# An antibody Fv against glycine cleavage system H protein

The target was glycine cleavage system H protein from Syntrophotalea.

Target sequence: MLFPEELYYNEDHVWIEEDGGQATIGVTEYLQDELAEALSIELPEVGTELEMGDTLATIELRQGTLEIYSPLSGEVLEANQDLTDSPDWLSSSPYEDGWIVRLKLVEADELEDLMDADNYTEFVQGEN

Starting Fv, numbered sequentially along each chain: VH: EVQLVESGGGLVQPGGSLRLSCAASGFTFRSSNIHWVRQAPGKGLEWVGLIWPSTGDAIYDPKFQDRATISADNSKNTAYLQMNSLRAEDTAVYYCARREDRSFAYWGQGTLVTVSS VL: DIQMTQSPSSLSASVGDRVTITCRASRDINKRLNWYQQKPGKAPKVLIYYADRLGEGVPSRFSGSGSGTDYTLTISSLQPEDFATYYCLQDRPFSYTFGQGTKVEIK

Predicted starting complex, target first:
Amino acid sequence: MLFPEELYYNEDHVWIEEDGGQATIGVTEYLQDELAEALSIELPEVGTELEMGDTLATIELRQGTLEIYSPLSGEVLEANQDLTDSPDWLSSSPYEDGWIVRLKLVEADELEDLMDADNYTEFVQGEN
Amino acid sequence: EVQLVESGGGLVQPGGSLRLSCAASGFTFRSSNIHWVRQAPGKGLEWVGLIWPSTGDAIYDPKFQDRATISADNSKNTAYLQMNSLRAEDTAVYYCARREDRSFAYWGQGTLVTVSS
Amino acid sequence: DIQMTQSPSSLSASVGDRVTITCRASRDINKRLNWYQQKPGKAPKVLIYYADRLGEGVPSRFSGSGSGTDYTLTISSLQPEDFATYYCLQDRPFSYTFGQGTKVEIK
């Protein structure tokens, strides 16, 4: 698996594209086999205030649910409503069409705990 | 095409105020963030602050916090910088700028403010 | 508040010279550093972002390096169009600090 170099990552396999305190959030292709079974996604409302670790989305799978936890504290600026019609983009286009939310960040120090692509690649290899 | 155009510069007396405009086009203004950066003649660049047009929230460098106000009008795709209690040291070219790909990729041409008696 | 110390403040160089410019942050900025070029009467133009990544359309003679607090811009072979003023920027949200600038002049 190749992970885009311009993104940040966490141990929950969430990717973050951050610039100027605005972040686009999605899930990496590490989860693609599970997400191929996605039936629907429940998205947050614009204006929702999240703390790091809060559920930002819930994905219904054929056999259960997957909760996606926010990697950062922030206010939801936008949620990808196209995923309500095309939840398969979570697995087929995780880094492009499969983005989930955009946040306005409130705590810049939280960015210091994120991994770059090299660190995330090592993390994924260590889990194998 | 992304464009940012500043206006509103000119000659101001000490103790006066300025109100600059940054007219934006070529991107979704409401979902962006707009920054103000200034540069005194022959000097370096200095970040003033930013605004989130979607929420109306603004953040400032501490040195401007008590005399600057940044605002936005989404119906006009325009951001504003208001500064009060101007001094000679506020003489500068004022730029608005937009970030893309982890940098200030787009800048206006700047508008000159001269604070002089 | 993050302070940026850029050096030198100016330098004189000839076409073809290798030029290096440094910035030091008052604390670890995790490669959140840009380099900008500015010519008289013009807005700045980004050269490097994330310490070492080349901006769109920027010639490969420009490169960046560094981590933690110490960062360097290198021009491997100075060209006539490279005589300009260069600025570093730490861009950790929400406190953006430019270095004082380095003027590169013809010798």

All structures and binding effects described here were predicted by computation, not measured.

## 1. Heavy Arg99Trp

The predicted affinity conferred by heavy Arg99Trp roughly equalled that of the starting design, the first baseline. In CDR-H3, the arginine had formed a salt bridge with target Asp19. Tryptophan hydrogen-bonded to the same residue and packed against target Gly20, perhaps offsetting the lost charge. Arg99 was kept.

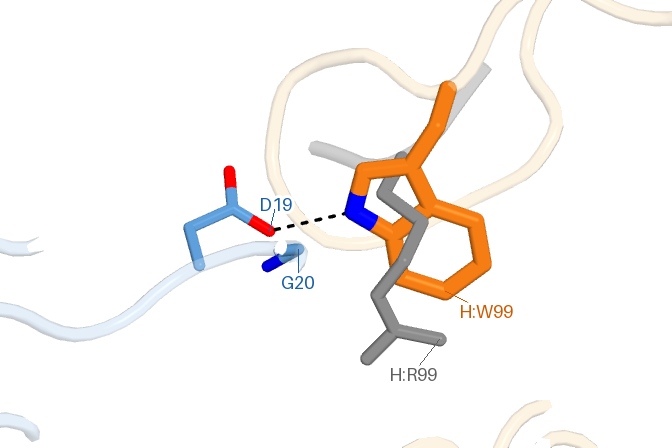
Heavy Arg99Trp beside target Asp19 and Gly20, with the old side chain gray, the new one orange and target residues blue. Dashes in these pictures mark polar contacts in a single prediction; some don't hold up in repeat predictions, and the text doesn't count them.

## 2. Light Tyr96Arg

Modelled binding for the light Tyr96Arg variant was far weaker than for the baseline. The CDR-L3 tyrosine had only grazed target Gly20 and Gly21, yet arginine left no reliable pose. Glycines offer no countercharge, so a cation may have been poorly accommodated here.

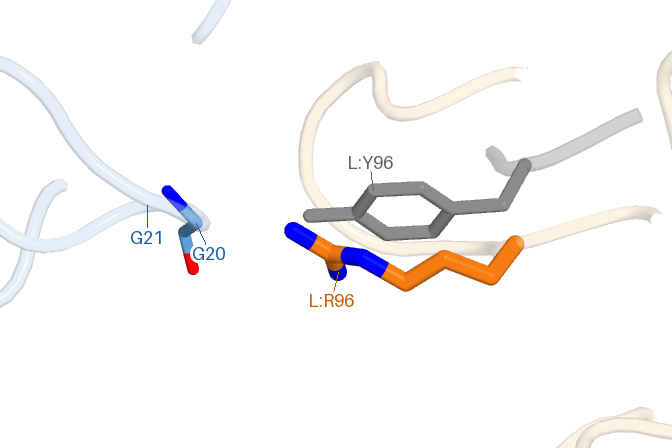
Light Tyr96Arg near target Gly20 and Gly21.

## 3. Heavy Ser54Ala

The heavy Ser54Ala variant essentially kept its predicted affinity. Both serine and alanine merely brushed target Leu77 from CDR-H2, suggesting that the hydroxyl contributed little in this baseline. The serine stayed.

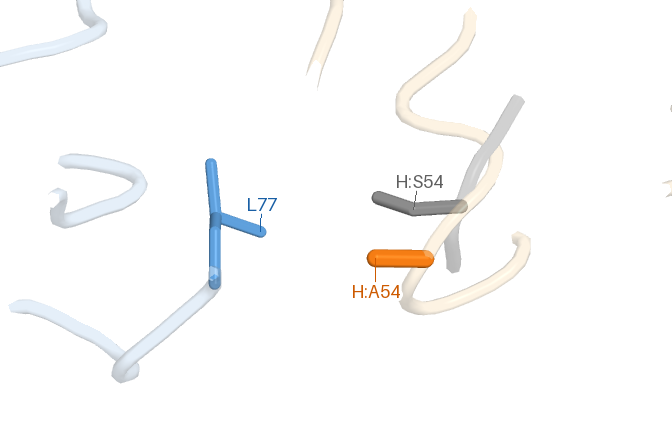
Heavy Ser54Ala next to target Leu77.

## 4. Light Phe94Ile

With light Phe94Ile, computed binding dropped sharply. The CDR-L3 phenylalanine had rested against target Gly21 and Leu105, whereas the variant could not be placed with confidence. Isoleucine's β-branched shape may have suited the loop poorly, though the contacts did not establish a cause.

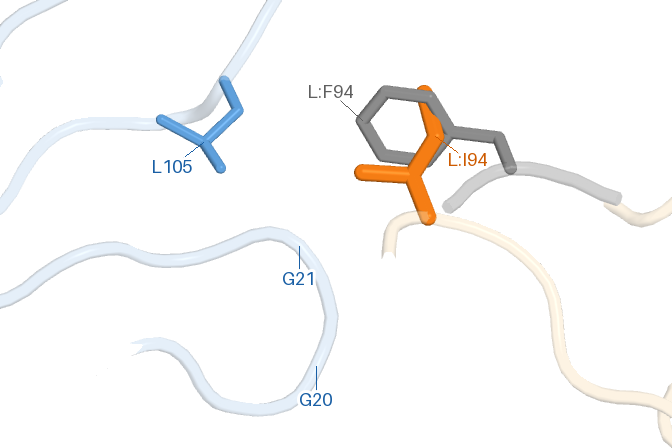
Light Phe94Ile with target Gly20, Gly21 and Leu105.

## 5. Light Arg32His

For light Arg32His, the prediction was much worse binding. The CDR-L1 arginine had made a salt bridge with target Glu18, and with histidine no dependable pose emerged. Shorter and mostly neutral, histidine probably could not replace that ion pair.

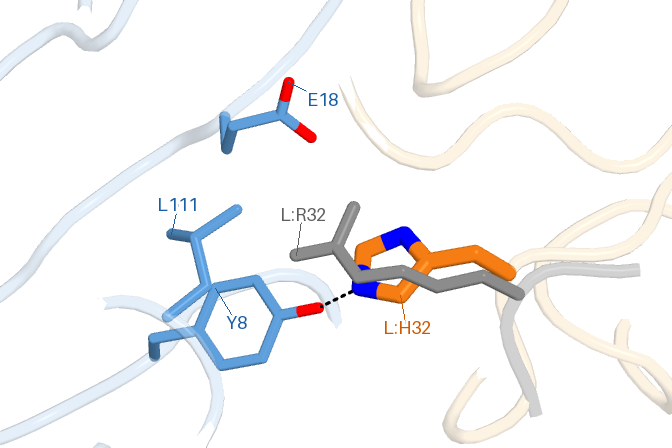
Light Arg32His with target Tyr8, Glu18 and Leu111.

## 6. Heavy Arg102Tyr

The predicted affinity conferred by heavy Arg102Tyr exceeded that of the baseline. This CDR-H3 arginine had packed against target Glu6 and Tyr8 and hydrogen-bonded to the Glu6 backbone. Tyrosine lay against target Glu6 and Glu17, hydrogen-bonded to Glu17 and preserved the main-chain bond to target Asp19.

Arginine had formed no salt bridge despite its acidic surroundings, so a ring with a hydroxyl donor plausibly made better use of the site. Other contacts shifted too, with light Lys31 pairing with target Glu5 and heavy Asp101 losing its main-chain bond to Asp19. This variant became the baseline.

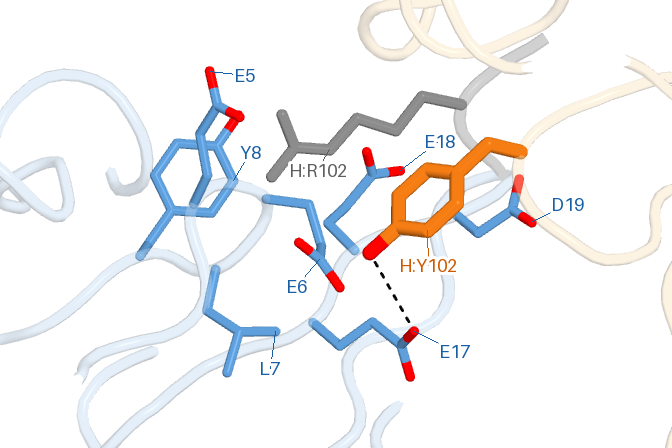
Heavy Arg102Tyr among target Glu6, Tyr8, Glu17 and Asp19.

## 7. Heavy His35Arg

Computed binding for the heavy His35Arg variant was weaker than for the baseline. The CDR-H1 histidine had just skimmed target Gly20. Arginine formed a salt bridge with target Glu107 and a hydrogen bond to the target Val106 backbone, but in a different pose. Those bonds apparently did not compensate for leaving the earlier arrangement.

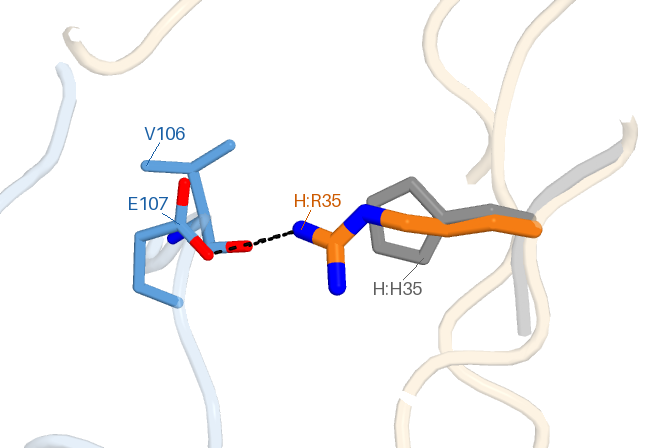
Heavy His35Arg near target Val106 and Glu107, with the old binder laid onto the new pose.

## 8. Light Arg92His

The light Arg92His variant retained about the same predicted affinity. In this baseline, the CDR-L3 arginine made only marginal contact with target Glu112, and histidine was similarly tenuous against target Tyr8. Little seemed to be lost or gained, and the baseline stood.

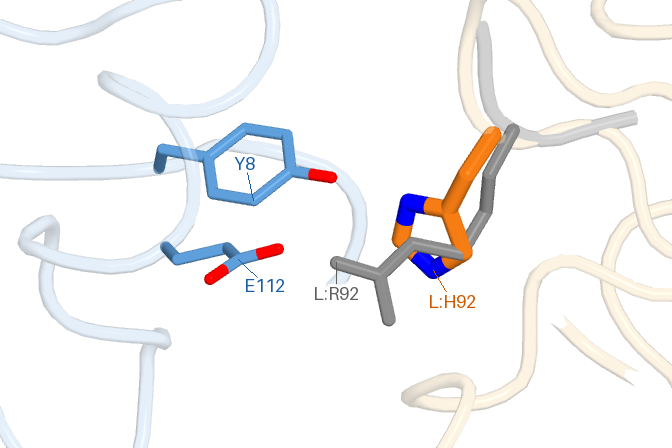
Light Arg92His with target Tyr8 and Glu112.

## 9. Heavy Thr55Ile and light Phe94Asp/Tyr96Phe

With heavy Thr55Ile and light Phe94Asp/Tyr96Phe together, modelled binding went up. In CDR-H2, threonine had scarcely reached target Glu75, Leu77 and Lys104. Isoleucine packed against them, as suits a patch formed by a leucine and the aliphatic stems of charged residues. Nearby, heavy Trp52 gained a hydrogen bond to target Gln22, and heavy Ser54 bonded to the Leu77 backbone.

In CDR-L3, Phe96 settled against target Gly20, which tyrosine had only grazed. Asp94 gave up phenylalanine's packing on target Gly21 and Ala108, keeping just a glancing contact with the latter. No single mutation could be credited, and all three entered the baseline.

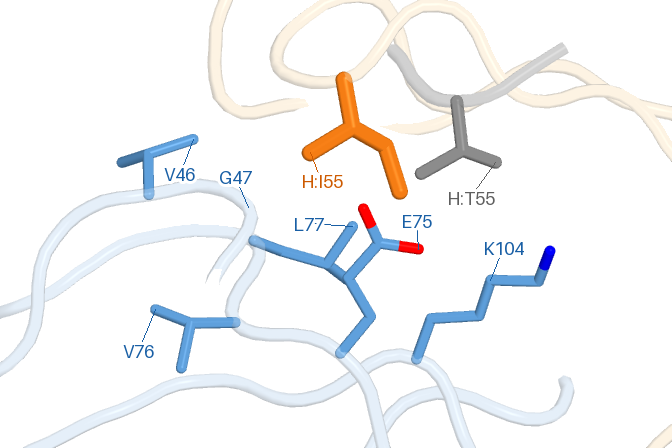
Heavy Thr55Ile with target Glu75, Leu77 and Lys104.

## 10. Heavy Glu100Tyr/Tyr102Pro and light Pro93Ala

For heavy Glu100Tyr/Tyr102Pro with light Pro93Ala, the forecast was far poorer binding. Heavy Glu100 had hardly met target Asp19, but Tyr102 had bonded to both Glu17 and Asp19, and light Pro93 had packed against target Glu18, Ala108 and Leu111. The variant had no trustworthy pose. Proline lacks both a hydroxyl and a backbone NH, while alanine offers less surface and rigidity than proline. Either change could have hurt, as could the bulkier Tyr100.

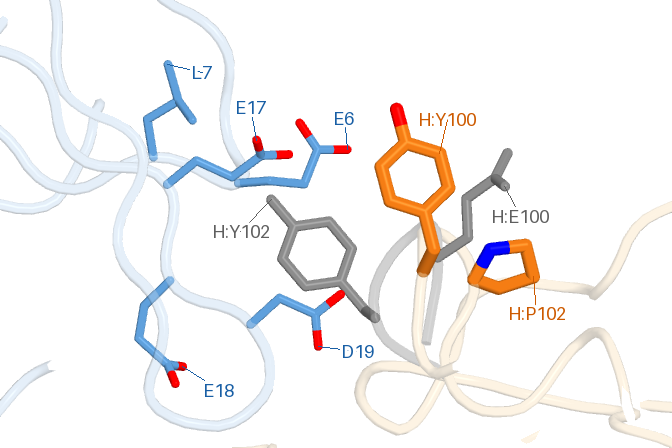
Heavy Glu100Tyr/Tyr102Pro near target Glu6, Glu17 and Asp19, with the variant laid onto the earlier pose.

## 11. Light Asp94His

The predicted affinity conferred by light Asp94His about matched that of the baseline. Where aspartate had brushed target Ala108, histidine packed against target Leu105 and hydrogen-bonded to its backbone. Heavy Asn33 also gained a bond to target Gln22. Why these additions brought no benefit was unclear, and Asp94 remained.

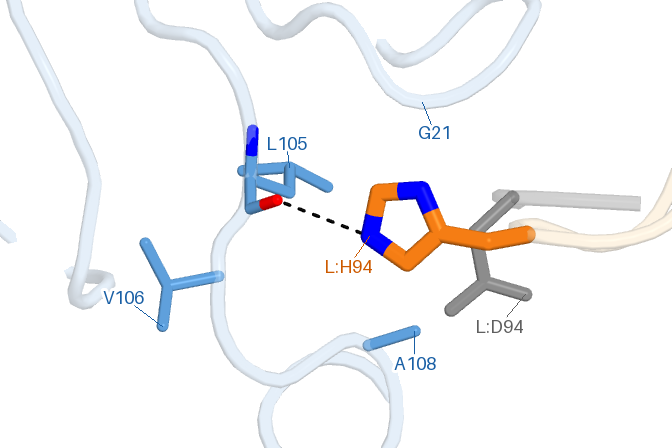
Light Asp94His with target Leu105 and Ala108.

## 12. Light Arg92His

Modelled binding for light Arg92His, tried on the updated baseline, was stronger. Here arginine had held a salt bridge with target Glu112. Histidine instead packed against target Glu18 and hydrogen-bonded to it. Light Asn30 gained a bond to target Tyr8, light Arg32 to the target Glu6 backbone, and heavy Asn33 to target Gln22.

The compact ring may have let the light chain seat more closely. Since the same mutation was neutral in variant 8, its value apparently depended on the intervening changes. It was carried forward.

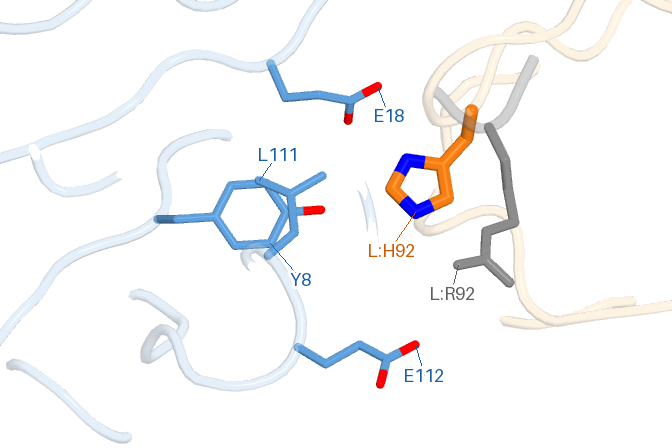
Light Arg92His among target Tyr8, Glu18 and Glu112.

## 13. Heavy Tyr102Arg

The heavy Tyr102Arg variant lost predicted affinity. The restored arginine bonded to the target Glu6 backbone and kept the main-chain link to Asp19, but tyrosine's packing and hydrogen bond with Glu17 disappeared. Light Asn30 and Arg32 also lost hydrogen bonds. As in variant 6, tyrosine appeared the better fit, possibly also supporting the neighbouring light-chain contacts.

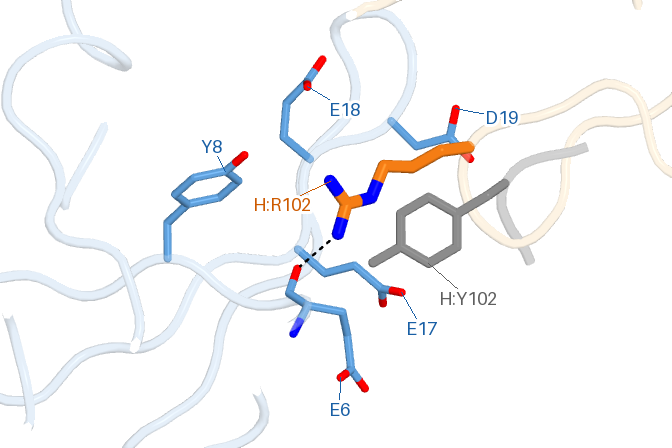
Heavy Tyr102Arg with target Glu6, Glu17 and Asp19.

## 14. Light Asn30His

With light Asn30His, computed binding went down. The CDR-L1 asparagine had hydrogen-bonded to target Tyr8, whereas histidine found no stable contact. The bonds from light Arg32 to the target Glu6 backbone and from light His92 to target Glu18 went too, suggesting that the small amide helped hold a shared network.

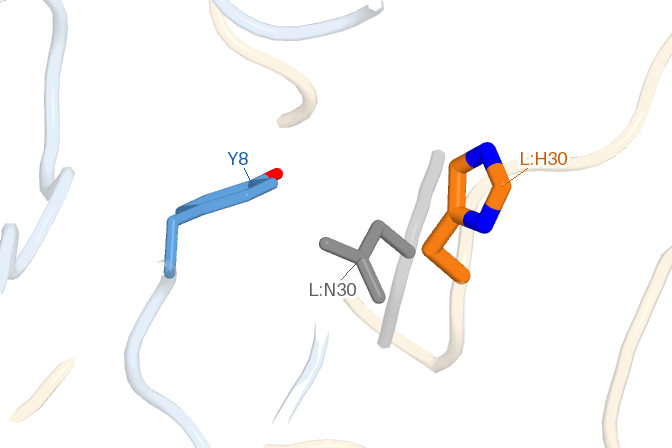
Light Asn30His beside target Tyr8.

## 15. Heavy Trp52Tyr/Tyr102Asn and light Arg53Glu

For heavy Trp52Tyr/Tyr102Asn with light Arg53Glu, the expectation was much weaker binding. Heavy Tyr52 still packed against target Leu77 and Lys104 but lacked tryptophan's hydrogen bond to Gln22. Heavy Asn102 held target Asp19 while losing Glu6 and Glu17. In CDR-L2, Glu53 forfeited arginine's salt bridge with target Glu6 and put a negative charge near an acidic surface. Each mutation removed an interaction, so their shares could not be separated.

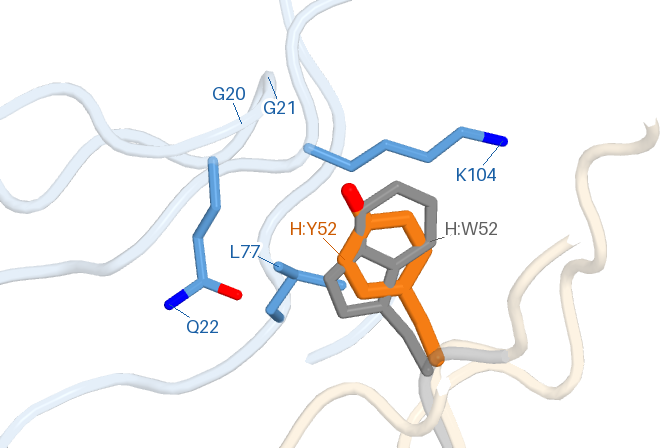
Heavy Trp52Tyr with target Gln22, Leu77 and Lys104.

## 16. Heavy Asp101Ile

The predicted affinity conferred by heavy Asp101Ile trailed far behind that of the baseline. The aspartate had made only slight contact with target Asp19, yet isoleucine left no credible pose. Direct contacts did not explain this, although aspartate may have helped shape CDR-H3.

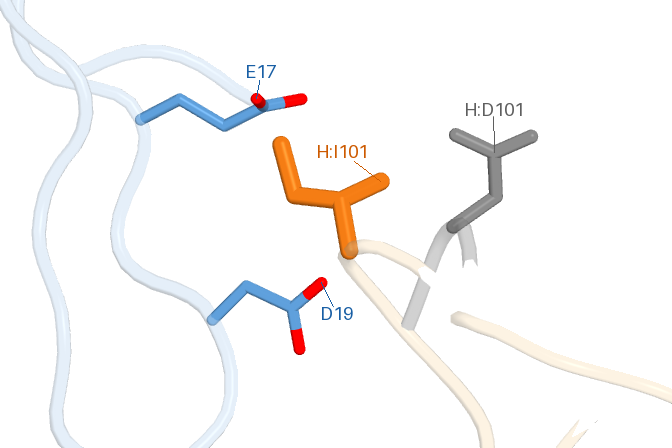
Heavy Asp101Ile near target Glu17 and Asp19, with the variant laid onto the earlier pose.

## The best design

Variant 12 was best overall, carrying heavy Thr55Ile/Arg102Tyr and light Arg92His/Phe94Asp/Tyr96Phe. Its interface was confidently modelled, and its predicted binding far surpassed that of the starting design.

Final sequence: VH: EVQLVESGGGLVQPGGSLRLSCAASGFTFRSSNIHWVRQAPGKGLEWVGLIWPSIGDAIYDPKFQDRATISADNSKNTAYLQMNSLRAEDTAVYYCARREDYSFAYWGQGTLVTVSS VL: DIQMTQSPSSLSASVGDRVTITCRASRDINKRLNWYQQKPGKAPKVLIYYADRLGEGVPSRFSGSGSGTDYTLTISSLQPEDFATYYCLQDHPDSFTFGQGTKVEIK

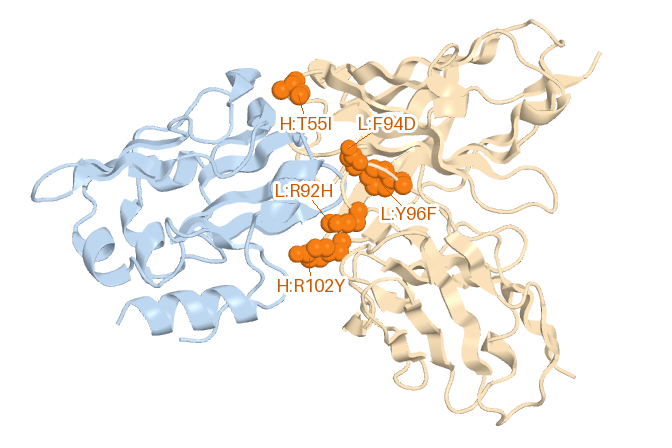
The final complex, with the target pale blue, the binder pale orange and side chains that differ from the start shown as orange spheres.

## What this target wants

The predictions favored a mix of cations and hydrogen-bonding rings around target Glu17, Glu18 and Asp19. Light Arg32 paired with Glu18, but tyrosine was preferred to arginine at heavy 102, as was histidine at light 92 in the later background. Heavy 99 accepted arginine or tryptophan against Asp19. Beside these, the small amide of light Asn30 suited target Tyr8, and light Arg53 paired with target Glu6.

Nonpolar packing carried much of the rest: heavy Trp52 and Ile55 against target Leu77 and Lys104, light Pro93 against Ala108 and Leu111, and light Phe96 against Gly20. None of these was tested alone. Heavy Asp57 added a salt bridge to target Lys104.

The models argued against arginine at heavy 35 or light 96, histidine at light 30 or 32, and isoleucine at light 94 or heavy 101. Extra contacts did not guarantee better predicted binding, and residues that hardly met the target were not always safe to replace.